Interviewer: The target is barrier-to-autointegration factor, a small DNA-binding protein, here from a protostome. The binder is a nanobody, numbered sequentially along its chain rather than by an antibody scheme.

Target sequence: MSYNNPTTSQKHRDFTSEPMRNKSVNALPGVGGVLGERLKTSGYSKAKNVLGEYLVRDENKASFQGWMKDQVGANQKQSGDTYNSLQEYQRNFL

Starting nanobody: QVQLVESGGGSVQAGGSLRLSCAASGSIDSFLFMGWFRQAPGKEREGVAALHIGDGITYYANSVKGRFTVSLDNAKNTVYLQMNSLKPEDTALYYCAAFQQLPGGKKSPSPNRYWGQGTQVTVSA

Predicted complex (target, then binder):
Amino acid sequence: MSYNNPTTSQKHRDFTSEPMRNKSVNALPGVGGVLGERLKTSGYSKAKNVLGEYLVRDENKASFQGWMKDQVGANQKQSGDTYNSLQEYQRNFL
Amino acid sequence: QVQLVESGGGSVQAGGSLRLSCAASGSIDSFLFMGWFRQAPGKEREGVAALHIGDGITYYANSVKGRFTVSLDNAKNTVYLQMNSLKPEDTALYYCAAFQQLPGGKKSPSPNRYWGQGTQVTVSA
Repeated sequence: MSYNNPTTSQKHRDFTSEPMRNKSVNALPGVGGVLGERLKTSGYSKAKNVLGEYLVRDENKASFQGWMKDQVGANQKQSGDTYNSLQEYQRNFL
Repeated sequence: QVQLVESGGGSVQAGGSLRLSCAASGSIDSFLFMGWFRQAPGKEREGVAALHIGDGITYYANSVKGRFTVSLDNAKNTVYLQMNSLKPEDTALYYCAAFQQLPGGKKSPSPNRYWGQGTQVTVSA
């Protein structure tokens, strides 16, 4: 039974509950169709590619959010959701 | 249990180059990423570069893009950091880190990150 956090989305729980392997970048919380296409066009087709950018910023939320805004125009909610999911993924699997 | 050992640090004048090595004591097949972090005196540790073990895709902090290159020699279980056009602000203790994911993708009760002891890089003006 997974830990239940009533403020997280089902997408967040799905993403953080198993290894990402080669999942599309669209599997990331905060990344819908529009941002997903922008990320793919920028060379980030898989969730693991965004994880790499997260890891190199070593838990610096502001730096990650800045990168995502600069790269694809993510707003603070979108990039925050993505950051939180990657942080939890790291705690669970890395 | 894998140990990481860094080498290749030293002193160099600005504009110079150094190559760091991170040798793993065992197979790196279970790792998802390996990478380099650094910590200067009085500052927070920061990421420098990372490499995805399976496909070789690399990631860089903005401050080092175009100057540093991370690479992997899988046969030697060794990750390298080629540092060119070095600046005084690159002066730091450089650590190798590896991020392990358990077989079968089961959650771990503790973080699966391994660290080396660090190797000092000093860049004089």

Where do they meet?

Designer: The nanobody's CDR2 and Phe33 face the target helix running from Lys48 to Arg57. Its framework meets the target's Asp58, while CDR3 reaches the end of the target chain, around Tyr89 to Leu94. These structures and all the binding effects, however plausible, are computed rather than measured. Each trial alters the reference, meaning the best nanobody so far.

Interviewer: Is Asp29 to Ser, in CDR1, worth making?

Designer: Probably, yes. A gain in binding is predicted, and this becomes the reference. Neither side chain keeps steady contact with the target, so the contacts don't explain the gain.

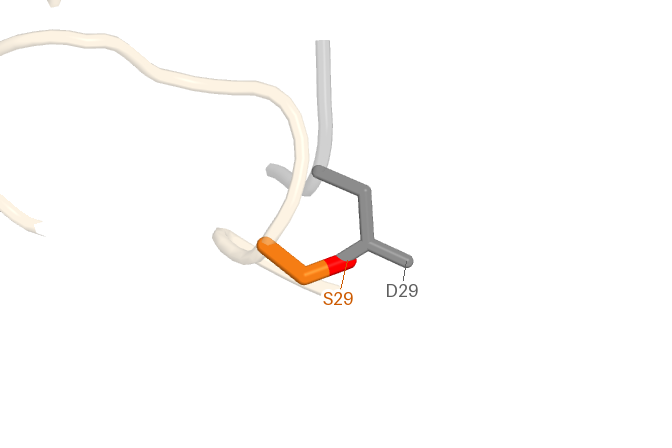
Asp29 to Ser, with the old side chain gray and the new one orange; target residues, blue in these close-ups, are too distant to appear. Throughout, dashed lines are the polar contacts of just the one model drawn; the text goes by what most predictions agree on, which may be fewer bonds.

Interviewer: Characterise the outcome of Phe33 to Lys, also in CDR1.

Designer: Severely impaired binding is predicted. The phenylalanine lies against the target's Leu51, Gly52 and Leu55, whereas the lysine variant cannot be placed reliably. Glycine leaves room on a helix for a flat ring, and a charged group probably suits that nonpolar patch poorly.

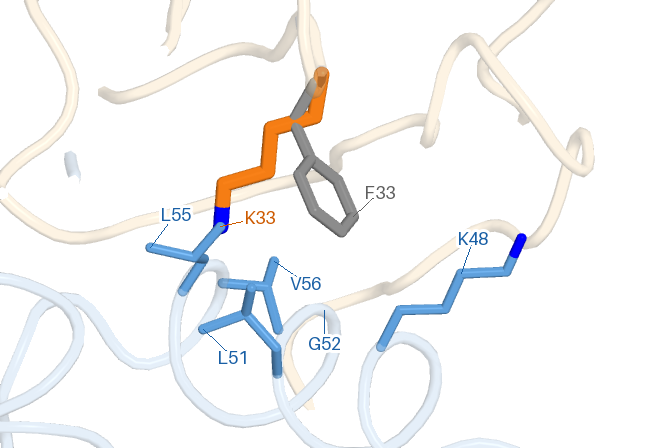
Phe33 to Lys, overlaid on the earlier pose, near the target's Leu51, Gly52 and Leu55.

Interviewer: Does Asp55 to Asn in CDR2, with Leu102 to Ile in CDR3, tighten or loosen the modelled complex?

Designer: It loosens it greatly, leaving no dependable pose. Asp55 forms a salt bridge with the target's Lys48, which neutral asparagine cannot do, while Leu102 only grazes the target's Phe93. The lost charge is a plausible cause, but this trial cannot separate the substitutions.

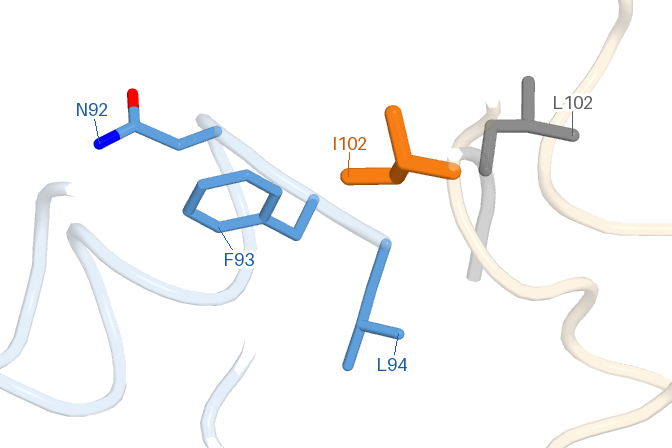
Leu102 to Ile, overlaid on the earlier pose, beside the target's Asn92, Phe93 and Leu94.

Interviewer: Would Phe33 to Leu, together with Lys106 to Trp in CDR3, be worthwhile?

Designer: Probably not; binding is predicted to fall. Leucine keeps contact with the target's Leu55 but gives up Leu51 and Gly52. Where Lys106 just brushes the target's Asn92, tryptophan makes a backbone-to-backbone hydrogen bond, and the binder's His52 gains a bond to the target's Lys48 backbone. Thinner packing at position 33 may outweigh those additions, though either substitution could be responsible.

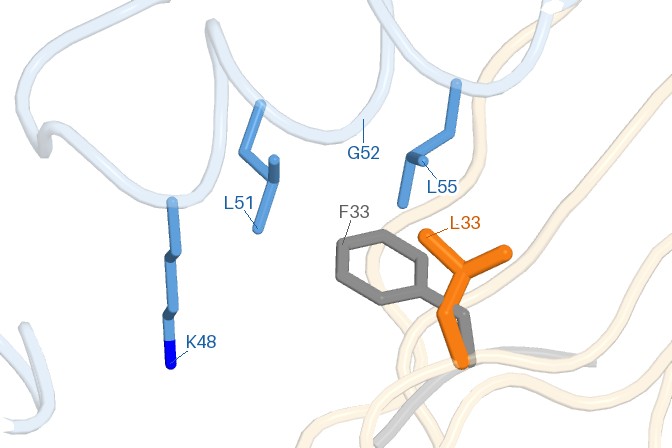
Phe33 to Leu, with the target's Lys48, Leu51, Gly52 and Leu55.

Interviewer: What is the outcome of Arg113 to Pro, in CDR3?

Designer: Much weaker predicted binding, with no trustworthy pose. Arg113 forms a salt bridge with the target's Glu59 in the starting design, but in this reference it only skims Glu59 and Gln90. Proline removes the positive charge and restricts the backbone, and either could matter.

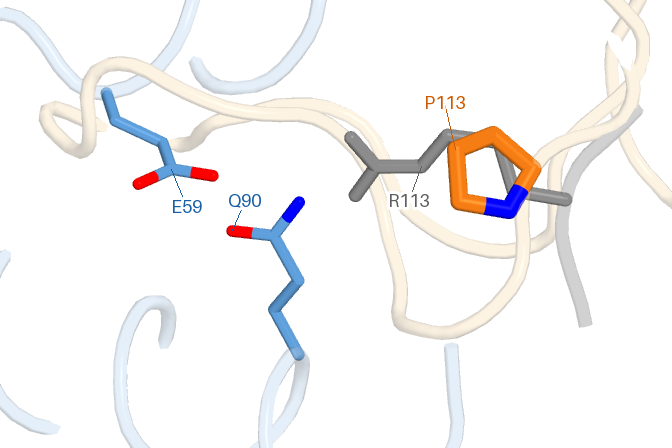
Arg113 to Pro, overlaid on the earlier pose, near the target's Glu59 and Gln90.

Interviewer: In the model, does His52 to Arg, in CDR2, tighten or loosen the complex?

Designer: It loosens the modelled complex sharply. Histidine rests against the target's Lys48, while the arginine variant's position is uncertain. A long, positive side chain beside that lysine could bring both crowding and repulsion.

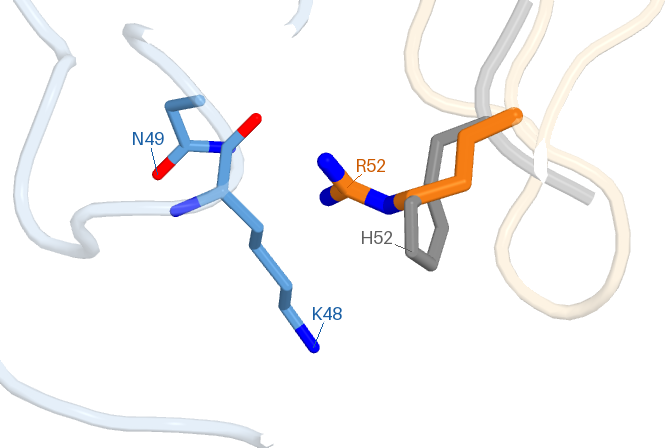
His52 to Arg, beside the target's Lys48 and Asn49.

Interviewer: Is Asp55 to Gln, paired with Arg113 to His, worth having?

Designer: Probably not; predicted binding drops, and the pose is unreliable. Glutamine cannot reproduce the salt bridge to the target's Lys48, and histidine is shorter and mostly neutral where arginine reaches toward the target's Glu59 and Gln90. Both substitutions remove charge, so neither can be singled out.

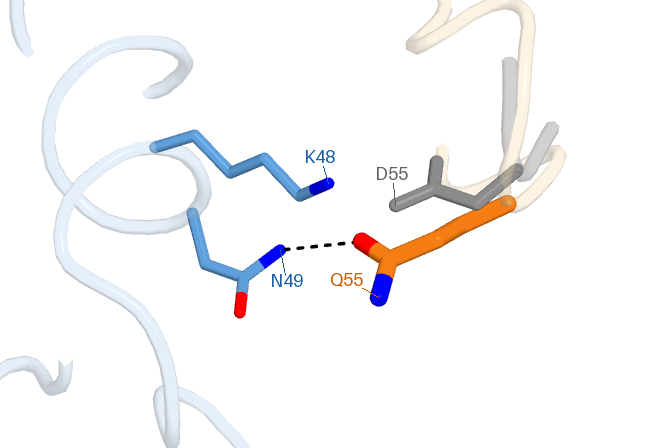
Asp55 to Gln, beside the target's Lys48 and Asn49.

Interviewer: Characterise Ile57 to Phe, in CDR2.

Designer: Impaired binding is predicted. Isoleucine has only glancing contact with the target's Asn49, whereas phenylalanine packs against the target's Tyr44. The binder's Asn112 also gains a hydrogen bond to the target's Leu94 backbone, but the binder's Tyr59 loses its bond to Asn49. The new contacts may not repay that loss.

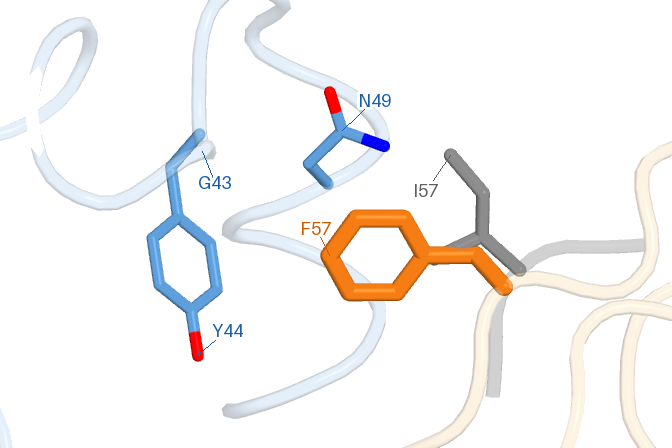
Ile57 to Phe, with the target's Gly43, Tyr44 and Asn49.

Interviewer: Does Gln101 to Glu, in CDR3, tighten or loosen the computed complex?

Designer: It tightens it greatly in the model, and this becomes the reference. In the outgoing reference, glutamine sits loosely by the target's Pro19, Tyr89, Phe93 and Leu94. Glutamate hydrogen-bonds to Tyr89 and packs against Leu94. It is nearly the same shape, but a carboxylate is a stronger acceptor for a tyrosine hydroxyl, which may anchor the loop.

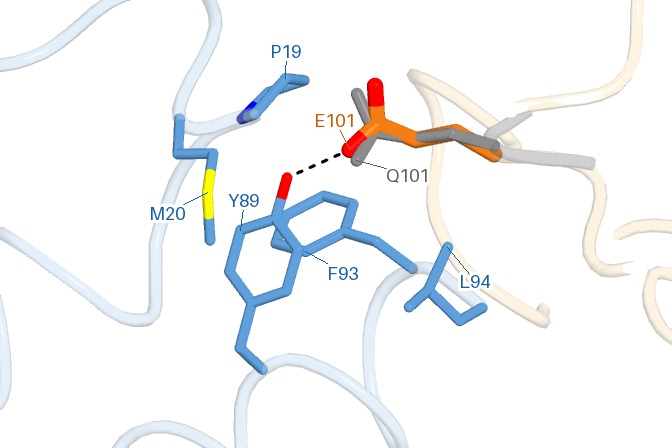
Gln101 to Glu, among the target's Pro19, Tyr89, Phe93 and Leu94.

Interviewer: What about Arg113 to Thr? Worth it?

Designer: Probably not; binding is predicted to fall steeply. Arg113 now hydrogen-bonds to the backbone of the target's Leu94, and the threonine variant has no convincing pose. A short polar side chain apparently cannot replace arginine's reach and charge.

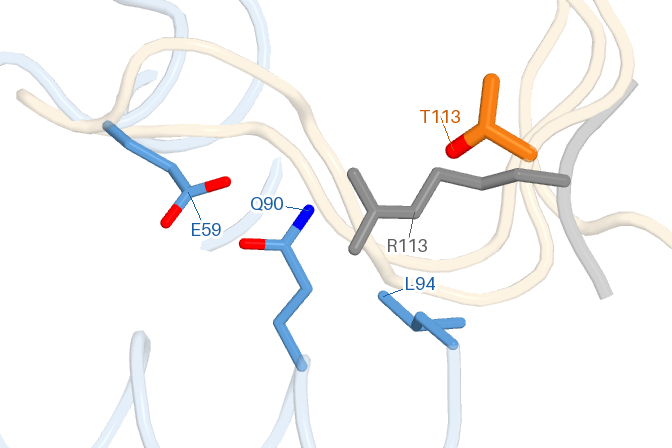
Arg113 to Thr, overlaid on the earlier pose, near the target's Glu59, Gln90 and Leu94.

Interviewer: Describe the outcome of Glu101 to Ile.

Designer: Greatly impaired binding in the prediction. The hydrogen bond to the target's Tyr89 disappears, and packing against Leu94 dwindles to light contact with the target's Phe93 and Leu94. Despite those hydrophobic neighbours, the position seems to need a good hydrogen-bond acceptor.

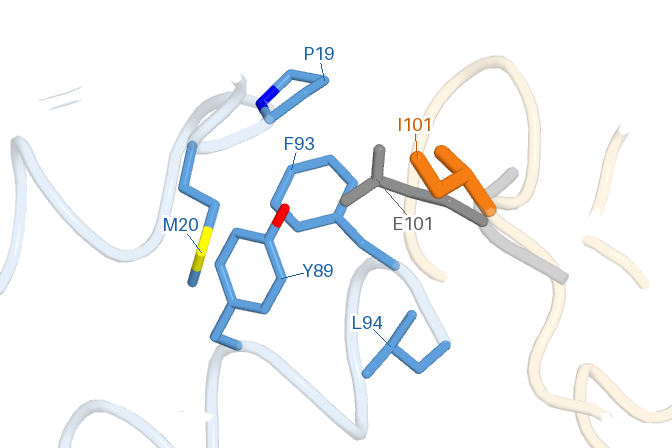
Glu101 to Ile, among the target's Pro19, Tyr89, Phe93 and Leu94.

Interviewer: Does Ile57 to Leu make the modelled complex tighter or looser?

Designer: Much looser, by the prediction. Both side chains merely brush the target's Asn49, so the contacts offer no explanation. Since phenylalanine also fares worse here, isoleucine's branching next to the backbone may help shape CDR2, but that is conjecture.

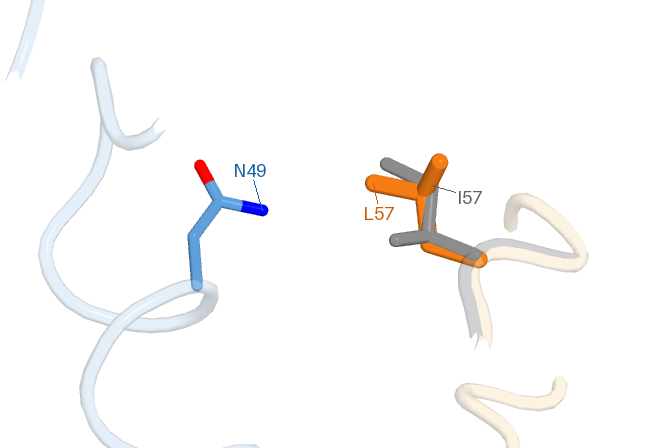
Ile57 to Leu, beside the target's Asn49.

Interviewer: Is Tyr59 to Phe, in CDR2, a useful substitution?

Designer: Probably not; a large loss of binding is predicted. Either ring packs along the target's Asn49, Gly52, Glu53 and Val56, but only tyrosine hydrogen-bonds to Asn49. The side chains differ by just a hydroxyl, which points to that bond as the cause.

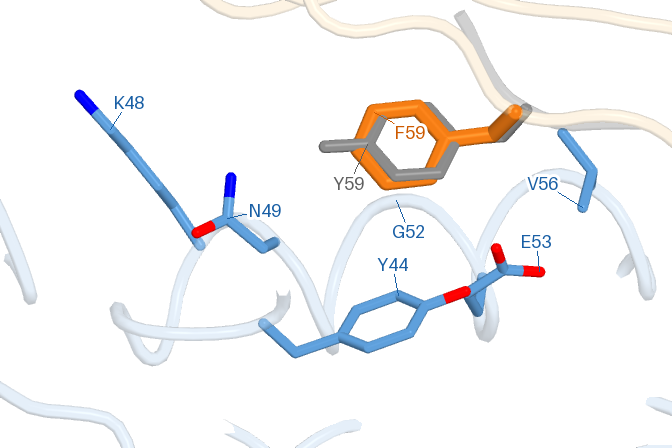
Tyr59 to Phe, against the target's Asn49, Gly52, Glu53 and Val56.

Interviewer: Characterise Leu102 to Ala combined with Gly105 to Pro, both in CDR3.

Designer: Improved binding is predicted, and the pair joins the reference. Alanine keeps leucine's backbone-to-backbone hydrogen bond with the target's Phe93 and also packs against that residue. Proline packs on Phe93 too, where glycine hardly meets it or the target's Asn92. Meanwhile, the binder's Glu101 gains a salt bridge with the target's Arg21, and the binder's Lys106 settles against Asn92 and Phe93. A smaller side chain and a stiffer loop may allow a closer fit, though neither substitution can be credited alone.

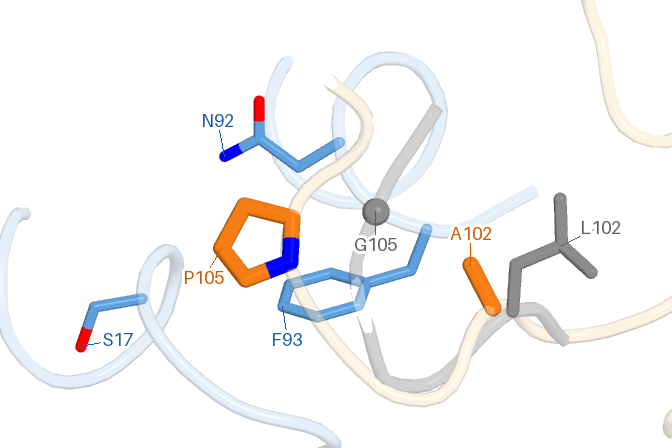
Leu102 to Ala and Gly105 to Pro, with the target's Ser17, Asn92 and Phe93.

Interviewer: Does Arg113 to Tyr tighten or loosen the complex in the model?

Designer: It loosens the modelled complex considerably. Arginine here lies at the fringe of the target's Asp58, Glu59 and Gln90, while tyrosine only grazes the target's Leu94. Such faint contacts explain little, but every replacement tried here gives up a full positive charge, so attraction to that acidic loop may count even without a steady salt bridge.

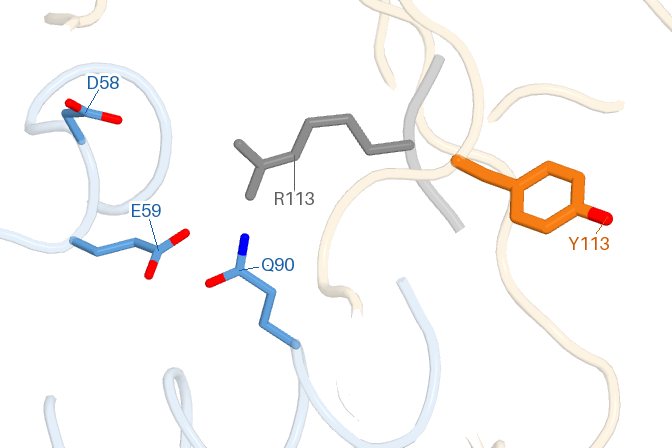
Arg113 to Tyr, near the target's Asp58, Glu59 and Gln90.

Interviewer: Is Tyr59 to Phe worth making on the current reference?

Designer: Probably not; predicted binding again falls heavily. Packing against the target's Asn49, Gly52, Glu53 and Val56 survives, and the hydrogen bond to Asn49 goes. The revised CDR3 does not appear to make the hydroxyl dispensable.

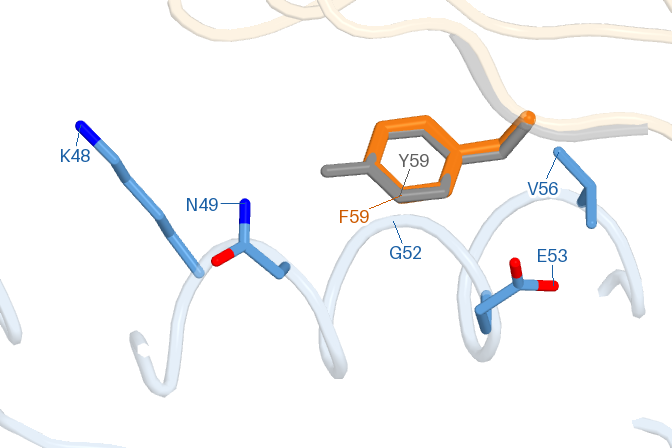
Tyr59 to Phe, with the target's Lys48, Asn49, Gly52, Glu53 and Val56.

Interviewer: How would you characterise Asn112 to Leu, in CDR3?

Designer: Essentially unchanged predicted binding, so the reference stays. Both residues pack against the target's Leu94, but the leucine variant lacks the backbone-to-backbone hydrogen bond with it. Perhaps a more hydrophobic contact offsets the loss, or the bond contributes little.

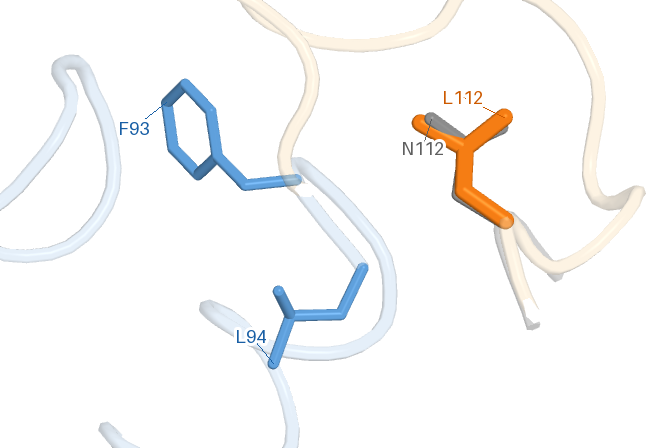
Asn112 to Leu, beside the target's Phe93 and Leu94.

Interviewer: Does Gly104 to Tyr, in CDR3, tighten or loosen the modelled complex?

Designer: Neither; it is about the same in the model, and the reference keeps glycine. Both residues make only slight contact with the target's Asn92 and Phe93, so the added ring seems to find no useful surface.

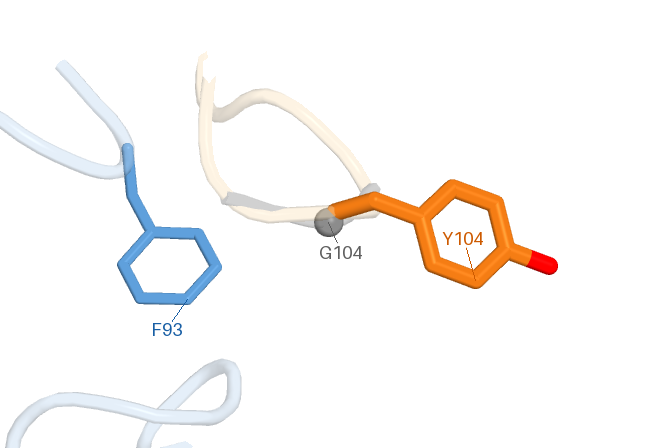
Gly104 to Tyr, near the target's Phe93.

Interviewer: Which design is best overall?

Designer: The one carrying Asp29 to Ser, Gln101 to Glu, Leu102 to Ala and Gly105 to Pro. It is predicted to bind far better than the starting nanobody, and its modelled interface is well defined.

Final nanobody: QVQLVESGGGSVQAGGSLRLSCAASGSISSFLFMGWFRQAPGKEREGVAALHIGDGITYYANSVKGRFTVSLDNAKNTVYLQMNSLKPEDTALYYCAAFQEAPGPKKSPSPNRYWGQGTQVTVSA

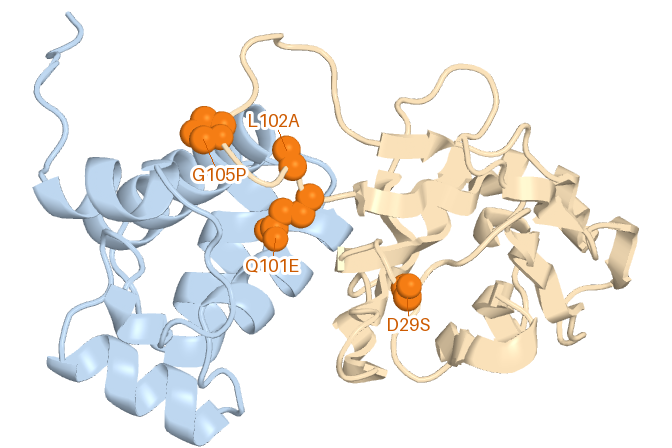
The whole final complex, with the target pale blue, the binder pale orange and the side chains that differ from the start as orange spheres.

Interviewer: What does this target want from a binder?

Designer: Along the target's helix, the predictions favor aromatic rings: the binder's Phe33 over Leu51, Gly52 and Leu55, and its Tyr59 with the hydroxyl bonded to Asn49. Beside the target's Lys48, they favor the binder's compact His52 and acidic Asp55, although Asp55 is only ever changed alongside another residue. The binder's Phe37, Arg45 and Phe99 also contact the target, but go untested.

At the end of the target chain, they favor glutamate at binder position 101, reaching the target's Tyr89 and Arg21, and a CDR3 that fits closely around the target's Phe93, with Ala102 and Pro105 together. The binder's Arg113 and Ile57 are worth keeping despite their light contacts, while positions 104 and 112 tolerate the substitutions tried.

The predictions argue against a positive charge at binder position 33 or 52, a hydrophobic side chain at 101, and removing either the hydroxyl at 59 or the charge at 113.